# Designing a minibinder for a Halomonas arylsulfatase

The target is an arylsulfatase from Halomonas, or possibly one domain of that protein.

Target sequence: MKKIALVHATPLAIEPIHHAFSESWPDAELMNLLDDSLSKDRNRIHDDEIFFEKRIAALAHYAMKCRADGILFTCSAFGDAIDKVANAQHIPILKPNEGMFRLALEQGRKIGMVATFKPAVKGMVDEFEMMKHELGIPEATLETVLVEDGRQALAEGNVEAHNQLVAEAVANMPACDAYMLAHFSTSCAKDTVEKKTNKMVLSSPEGAVSLLKKHFSQE

The site is mostly helical and rich in acidic side chains, interspersed with lysines, a methionine, a histidine and a loop proline. The binder is a helical protein of 68 residues.

Starting binder: MSERLEAYLKYIRILLRKLRRYRRRGLDKIPENFPLIRKYKKALARSMRVVVKEGGFEELREVLKEFQ

Modelled complex:
Amino acid sequence: MKKIALVHATPLAIEPIHHAFSESWPDAELMNLLDDSLSKDRNRIHDDEIFFEKRIAALAHYAMKCRADGILFTCSAFGDAIDKVANAQHIPILKPNEGMFRLALEQGRKIGMVATFKPAVKGMVDEFEMMKHELGIPEATLETVLVEDGRQALAEGNVEAHNQLVAEAVANMPACDAYMLAHFSTSCAKDTVEKKTNKMVLSSPEGAVSLLKKHFSQE
Amino acid sequence: MSERLEAYLKYIRILLRKLRRYRRRGLDKIPENFPLIRKYKKALARSMRVVVKEGGFEELREVLKEFQ
């Protein structure tokens, strides 16, 4: 079967992606690589992109030494670095939100997104903008809301406070055809948001597994 | 200005910013970066043609000045 390397910048992403694999691709062999200083350093170091590019490349190369058939980065703040290594390698190396962005654009043209990690926002917005042009639907729009207090709550272990803050953010957004939870760590809010708002909510782990599995489908 | 034209100008800014980042560090001269740079340049060329066809030549010139 296929061996998939999951590369994390926070332990908060591990359970959500393993749950998504257990639901939709249980046959995949999973390997976890964690550099739990990546997100902290991204938030503190603002003008040294080569520093992060080298770290992302090193993690990808290690996964390939472990004979991974595909690599999924679960961290949203390193898209340019991931693109660089992905375009230099022969196996699929995916960013965390590619699958979710495609699913959202299947629902309609007005899309909302809730983020909790500020350093990832501009990169993710750029990724969505590029995706809609690649799909030939430049008229699609993205509304983004940043809920930094949610990140803080989750870092303190207060999952309920995190989920309530995310749900409130979605409830207060303009009407959209779908609402995206931008980070793997925010996916735990999905049920709370759906119950509070009765809106179409998408998470990145589900989309990531779907897209990655599609890469290896033969029939 | 139409929503389509505005969307393409935004896309062009994103592509130019990515290309500028590589150029400023000489990274556009490293062979392992050529596939990604080529991808961005192709998308840029297509998008610029759309903007000109849609009558946005002056808007495009202003965007290009931002990256000179």
């Amino acid at each position: 079967m296929k061996k998939i390397a999951l590369v994390h910048a926070t332990p908060l992403a591990i359970e959500p992606i393993h749950h998504a694999f257990s639901e939709s691709w249980p046959d995949a062999e999973l390997m976890n690589l964690l550099d739990d200083s990546l997100s902290k350093d991204r938030n503190r170091i603002h003008d040294d992109e080569i520093f992060f590019e080298k770290r992302i490349a090193a993690l990808a190369h290690y996964a390939m030494k472990c004979r991974a058939d595909g690599i999924l980065f679960t961290c949203s703040a390193f898209g340019d670095a991931i693109d660089k290594v992905a375009n230099a390698q022969h196996i699929p190396i995916l960013k965390p939100n590619e699958g979710m962005f495609r699913l959202a654009l299947e629902q309609g043209r007005k899309i909302g997104m809730v983020a909790t990690f500020k350093p990832a926002v501009k990169g993710m917005v750029d990724e969505f903008e590029m995706m809609k042009h690649e799909l030939g639907i430049p008229e699609a729009t993205l509304e983004t809301v940043l809920v930094e207090d949610g990140r803080q709550a989750l870092a303190e272990g207060n999952v309920e406070a995190h989920n309530q803050l995310v749900a409130e953010a979605v409830a207060n957004m303009p009407a959209c055809d779908a609402y995206m939870l931008a980070h793997f760590s925010t996916s735990c809010a999905k049920d709370t948001v759906e119950k509070k708002t009765n809106k179409m909510v998408l998470s990145s782990p589900e989309g990531a597994v779907s897209l990655l599995k599609k890469h290896f489908s033969q029939e | 200005m139409s929503e389509r034209l505005e969307a393409y100008l935004k896309y062009i800014r994103i592509l130019l910013r990515k290309l500028r980042r590589y150029r400023r560090r000489g990274l556009d001269k490293i062979p392992e970066n050529f596939p990604l740079i080529r991808k961005y340049k192709k998308a840029l060329a297509r998008s610029m043609r759309v903007v000109v066809k849609e009558g946005g030549f002056e808007e495009l010139r202003e965007v290009l000045k931002e990256f000179q």

At the outset, the binder's first helix makes most of the contacts, running from target Pro138 and His133, past Met130, to the acidic Glu49, Glu53 and Asp80. Its second helix reaches target Asp83, Asn87 and Met130.

All structures and binding effects here are model predictions, not experimental findings. Each design makes one or more swaps in the reference, meaning the best design so far, and is compared with it.

## 1. Leu27Gln

Leu27Gln moves predicted affinity up. Leu27, in the binder's loop, has no lasting contact with the target, whereas glutamine brushes target Ile50, Glu53 and Lys84. An amide can both donate and accept hydrogen bonds, so it probably suits this largely charged patch better than a hydrocarbon does. This design becomes the reference.

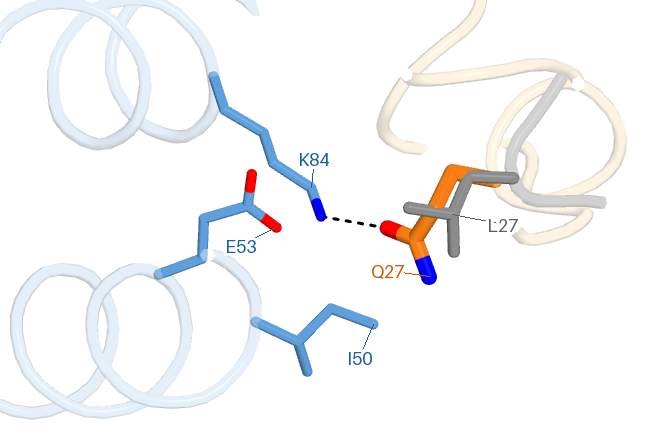
Leu27Gln near target Ile50, Glu53 and Lys84, with the old side chain gray, the new one orange and target residues blue. The close-ups each come from a single predicted structure, whose polar contacts are dashed; only those that persist from model to model count as bonds in the text.

## 2. Arg21Glu/Tyr22Leu/Leu36Phe

With Arg21Glu/Tyr22Leu/Leu36Phe, predicted binding comes out far weaker than for the reference. On the first helix, Arg21 forms salt bridges with target Glu49 and Asp80, and Tyr22 rests against target Lys84. Neither replacement holds a contact. On the second helix, Phe36 keeps leucine's contacts with target Asp83 and Asn87 and adds Lys84, while binder Gln27 gains a hydrogen bond to target Glu53.

Placing an acid among acids is a plausible cause, although three simultaneous swaps cannot be disentangled. None is kept.

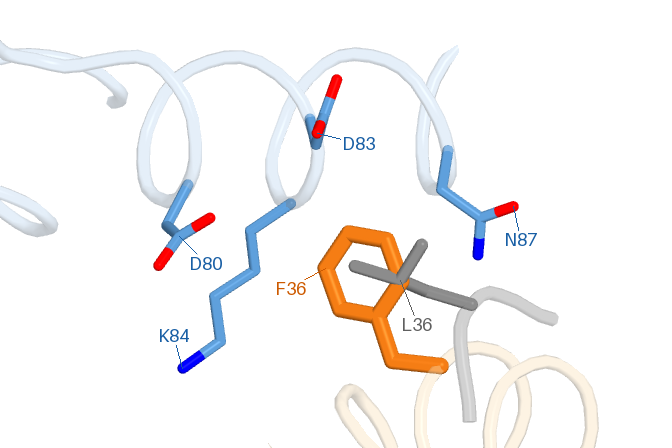
Leu36Phe beside target Asp80, Asp83, Lys84 and Asn87.

## 3. Tyr11Phe/Ile14Tyr/Lys39Arg

By the model's reckoning, Tyr11Phe/Ile14Tyr/Lys39Arg is a much weaker binder than the reference. Before the swaps, Tyr11 lies against target Met130 and His133, Ile14 nestles among target Asp126, Glu129 and Met130, and Lys39 on the second helix grazes target Asn87 and Glu134.

The model cannot place the variant reliably, so there are no new contacts to read. Tyrosine may be too large for position 14, but the other swaps could also contribute. The reference stands.

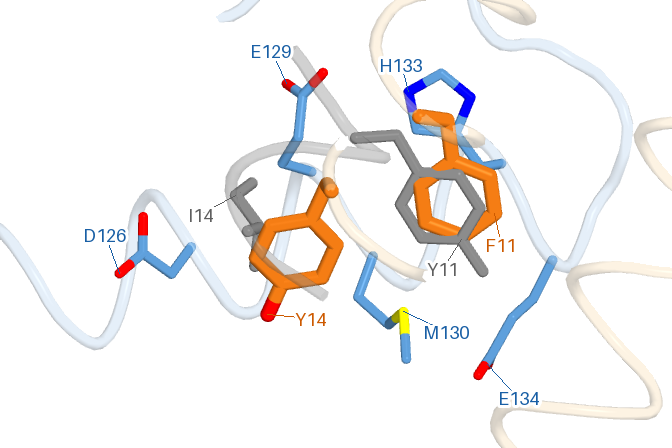
Tyr11Phe/Ile14Tyr with target Asp126, Glu129, Met130, His133 and Glu134.

## 4. Arg21Phe

The computed binding outcome for Arg21Phe, set against the reference, is a loss. Phenylalanine still leans on target Glu49, but gives up arginine's packing against Asp80 and its salt bridges to both acids. In this reference, a neutral ring apparently cannot make up for those charge pairs. Arginine stays.

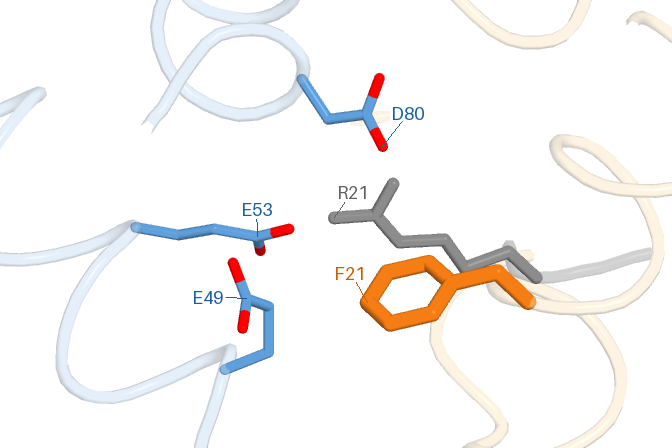
Arg21Phe facing target Glu49, Glu53 and Asp80.

## 5. Ile14His

The Ile14His variant's engagement with the target is predicted to fade sharply. Isoleucine sits midway along the first helix against target Asp126, Glu129 and Met130; with histidine, no dependable bound arrangement emerges.

Because this swap comes alone, it shows that position 14 itself is sensitive. A flat, polar ring probably fits poorly where a branched hydrocarbon meets the methionine. The swap is dropped.

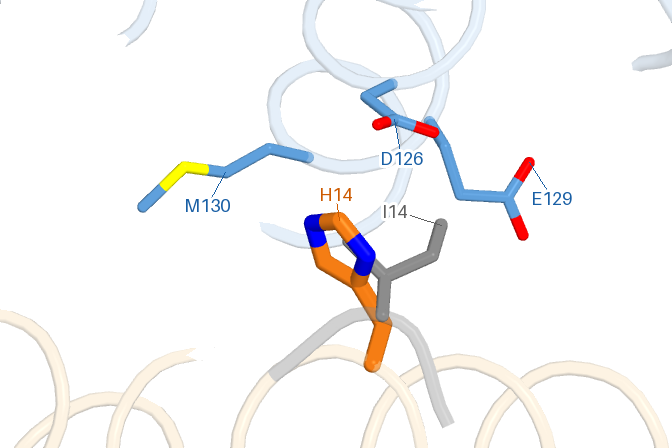
Ile14His among target Asp126, Glu129 and Met130.

## 6. Arg21Lys

The Arg21Lys swap is roughly neutral for predicted affinity. Lysine retains the salt bridge to target Asp80, while shedding arginine's packing and its bridge to target Glu49. A positive charge within reach of Asp80 seems sufficient here. With nothing gained, the reference keeps arginine.

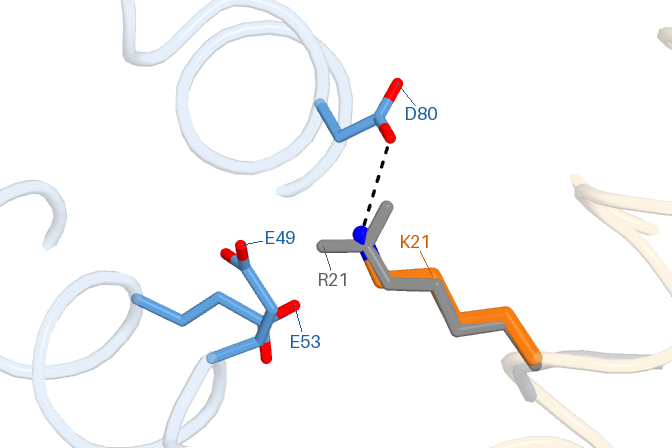
Arg21Lys facing target Glu49, Glu53 and Asp80.

## 7. Ala7Leu/Tyr22Phe/Leu36Phe

Ala7Leu/Tyr22Phe/Leu36Phe moves predicted affinity down. Ala7, early in the first helix, touches target Pro138 and makes a backbone hydrogen bond to target His133. Leucine loses both and meets target Glu139 and Thr141 instead. Target Lys84 loses its contact with binder position 22 but gains one with Phe36, and binder Arg25 picks up a salt bridge to target Asp48.

Leucine may be too bulky for alanine's niche, though its effect is not isolated. All three swaps are discarded.

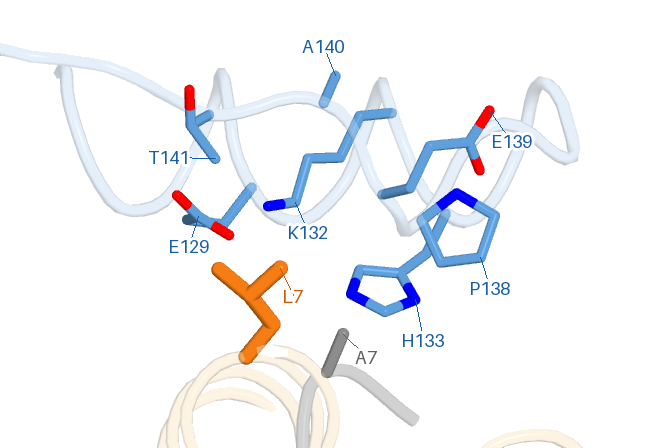
Ala7Leu amid target residues including His133, Pro138, Glu139 and Thr141.

## 8. Arg4Val/Tyr22Met/Lys39His

With Arg4Val/Tyr22Met/Lys39His, modelled binding comes out far weaker than for the reference. Beforehand, Arg4 near the start of the first helix only skims target Pro138, Tyr22 rests on target Lys84, and Lys39 grazes target Asn87 and Glu134. The variant has no trustworthy placement, and these modest contacts do not explain so large a drop. The reference is unchanged.

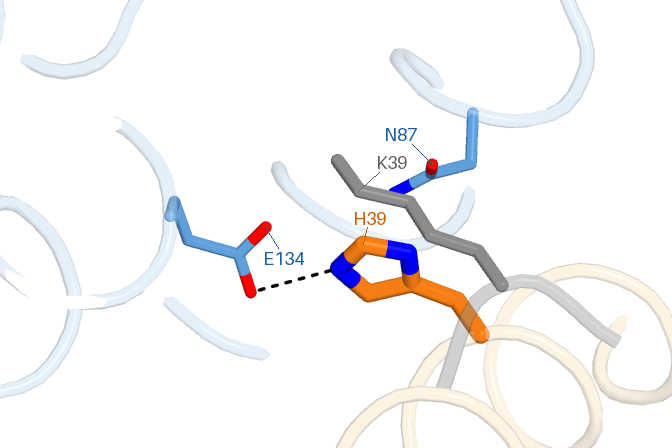
Lys39His near target Asn87 and Glu134.

## 9. Ala7Ser

By the model's reckoning, Ala7Ser is a stronger binder than the reference. Serine preserves alanine's backbone hydrogen bond to target His133 and its packing against Pro138. It adds hydrogen bonds to target Glu129, Lys132 and His133, and to the backbone of Pro138.

One hydroxyl is unlikely to hold all these bonds at once, but it appears to find polar partners while remaining small enough for the niche. Ser7 joins Gln27 in the new reference.

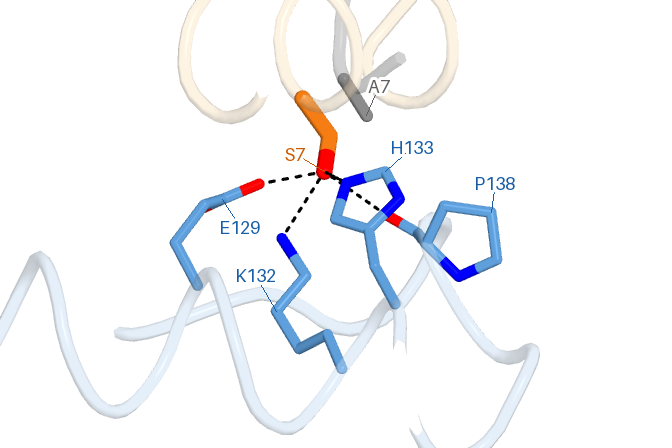
Ala7Ser with target Glu129, Lys132, His133 and Pro138.

## 10. Arg4Asp

For Arg4Asp, the predicted binding outcome relative to the reference is a loss. Arg4 now lies against target Pro138, whereas the shorter aspartate makes only glancing contact with Pro138 and Glu139. Reduced packing, repulsion from the target glutamate, or both could be responsible. Arg4 is retained.

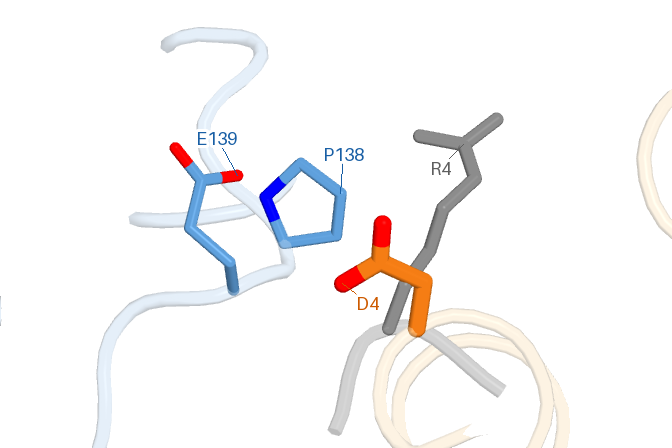
Arg4Asp beside target Pro138 and Glu139.

## 11. Ile14Tyr/Leu15Lys/Pro35Val

Engagement of the target by Ile14Tyr/Leu15Lys/Pro35Val is expected to fall steeply. In the reference, Ile14 and Leu15 both touch target Met130, with Ile14 also meeting Asp126 and Glu129, while Pro35 on the second helix brushes target Asn87.

The variant cannot be positioned with confidence and is set aside. Extra bulk and charge around the methionine may spoil the fit. This agrees with the sensitivity seen for Ile14His, without singling out one swap.

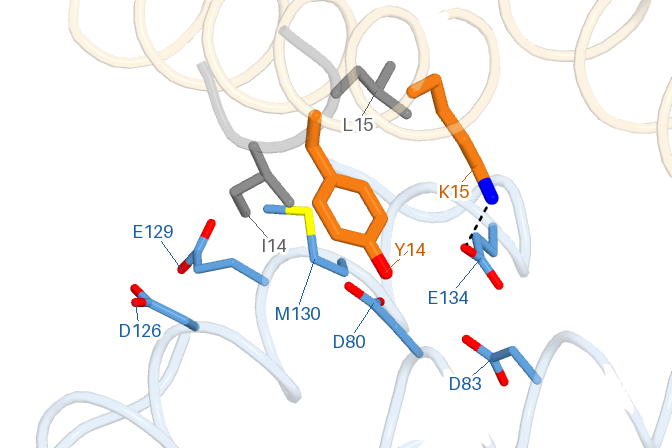
Ile14Tyr/Leu15Lys with target residues including Asp126, Glu129 and Met130.

## 12. Arg4Leu

The Arg4Leu swap leaves predicted affinity about the same. Leucine takes over arginine's packing against target Pro138. Elsewhere, binder Arg21 gains packing with target Asp80, and binder Lys39 a salt bridge to target Glu134. In exchange, binder Ser7 loses its packing with Pro138, and target Glu129 loses its contacts with binder Ser7 and Lys10.

Read alongside Arg4Asp, this suggests that reaching the proline matters more than carrying a positive charge. The reference stays.

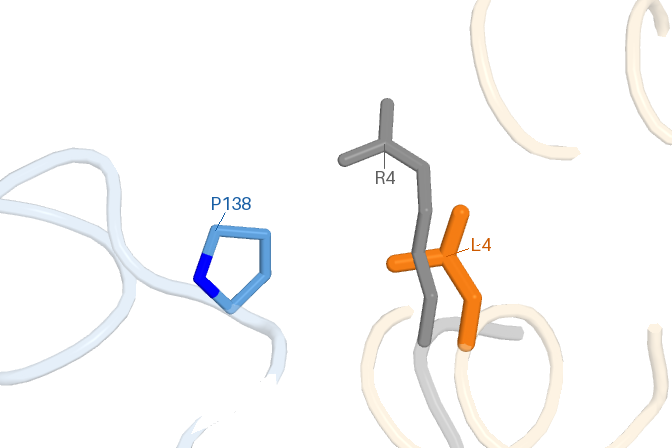
Arg4Leu next to target Pro138.

## 13. Glu3Asn/Lys10Arg/Tyr22Met

Glu3Asn/Lys10Arg/Tyr22Met moves predicted affinity up. All three sit on the first helix. Asn3 keeps faint contacts with target Pro138 and Thr141 but no longer approaches the acidic Glu139. Arg10 keeps lysine's packing against target Glu129 and adds a salt bridge to it, despite lying near the positive target Lys132. Met22 settles against target Lys84, which Tyr22 only grazes in the current reference, and binder Gln27 gains a hydrogen bond to target Glu53.

Better charge matching and packing may both help, but no swap can claim the gain alone; Tyr22Met also appears in the poorly ranked design 8. The three are carried forward together.

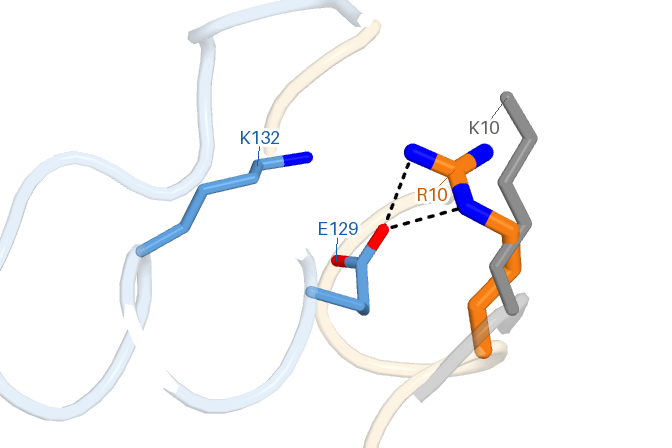
Lys10Arg beside target Glu129 and Lys132.

## 14. Arg21Phe

With Arg21Phe in the updated reference, computed binding comes out about equal. Arginine's salt bridge to target Asp80 gives way to packing against target Glu49, and binder Lys39 gains a bridge to target Glu134.

The same swap is costly in design 4, where arginine also pairs with Glu49. Here there seems to be less to lose, and the Lys39 bridge may compensate. A swap's effect can depend on its background. Arginine remains.

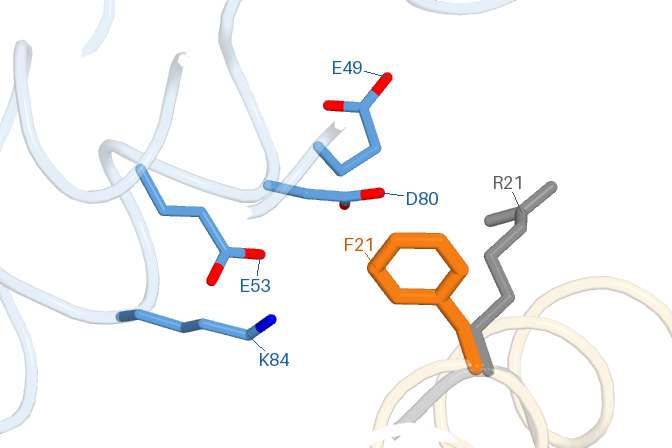
Arg21Phe with target Glu49, Glu53, Asp80 and Lys84.

## 15. Lys42Glu

By the model's reckoning, Lys42Glu is about as good a binder as the reference. Neither side chain at this second-helix position keeps contact with the target, which probably explains why reversing the charge matters so little. Binder Lys39 gains a salt bridge to target Glu134 without a net benefit, and the swap is not adopted.

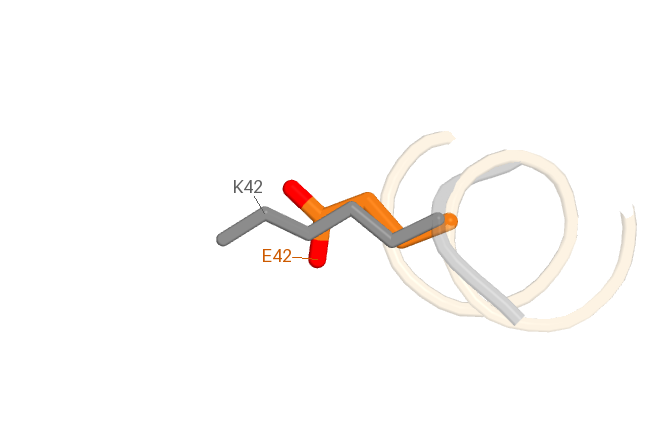
Lys42Glu, with no target residue close enough to be drawn.

## 16. Asn3Pro

The predicted binding outcome for Asn3Pro, compared with the reference, is a wash. Proline gives up asparagine's light contacts with target Pro138 and Thr141, suggesting that they contribute little. Although proline disrupts the middle of a helix, it is often tolerated in the first turn. Asn3 stays.

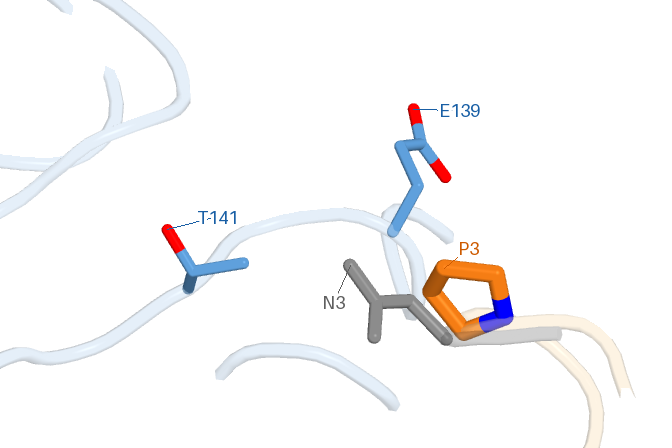
Asn3Pro near target Glu139 and Thr141.

## 17. Arg10Leu/Leu15Arg/Glu32Asn

The Arg10Leu/Leu15Arg/Glu32Asn variant's engagement with the target is predicted to weaken greatly. In the reference, Arg10 packs and pairs with target Glu129, Leu15 lightly touches target Met130, and Glu32 on the second helix skims target Ala88.

No reliable complex emerges for the variant. Leucine cannot form the salt bridge, and position 15 again receives a positive charge, as in design 11. Either could matter, but neither is tested alone. The swaps are discarded.

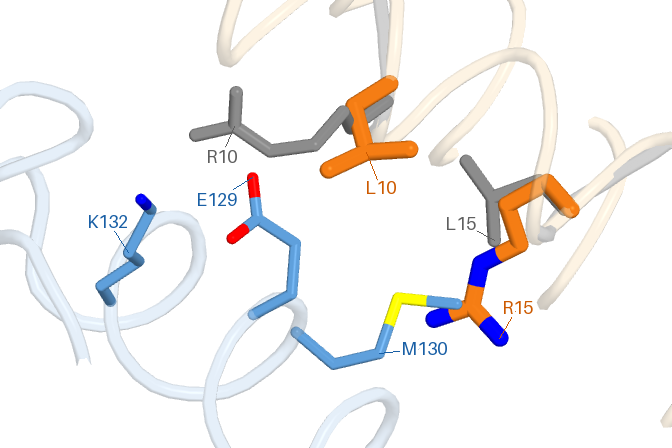
Arg10Leu/Leu15Arg with target Glu129, Met130 and Lys132.

## The final design

The best overall is design 13, which carries Glu3Asn/Ala7Ser/Lys10Arg/Tyr22Met/Leu27Gln relative to the start. Its predicted binding is far better than the starting binder's, and its interface is modelled with confidence.

Final binder: MSNRLESYLRYIRILLRKLRRMRRRGQDKIPENFPLIRKYKKALARSMRVVVKEGGFEELREVLKEFQ

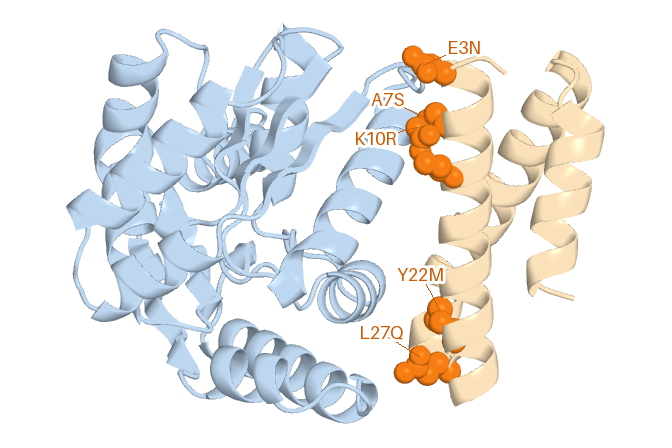
The final complex, with the target pale blue, the binder pale orange and side chains that differ from the start as orange spheres.

## What this target wants from a binder

The predictions favor a helix with a nonpolar center and polar partners on either side. Binder Tyr11, Ile14, Lys18 and Tyr40 gather around target Met130, and isoleucine is preferred to histidine at position 14. Binder Arg10, Arg17, Lys18, Arg21 and Arg25 pair with target acids, while Tyr8 packs against target His133 and Pro138, and Leu36 against target Asp83, Lys84 and Asn87. Positions 8, 17, 18, 25 and 40 are never varied, so their roles rest on modelled contacts alone.

The clearest predicted gains come from neutral hydrogen-bonding side chains: a small serine at position 7, beside target His133, and glutamine at 27, reaching target Glu53 and Lys84. Position 4 accepts arginine or leucine against target Pro138. Position 21 accepts arginine or lysine, and phenylalanine in only one of two backgrounds. Asn3, Arg10 and Met22 are favored as a set, while positions 3 and 42 tolerate the single swaps tried.

The predictions argue against histidine at binder position 14 and aspartate at 4. More tentatively, since the evidence comes from combined swaps, they also discourage tyrosine at 14, bulk at 7, positive charge at 15 and negative charge at 21.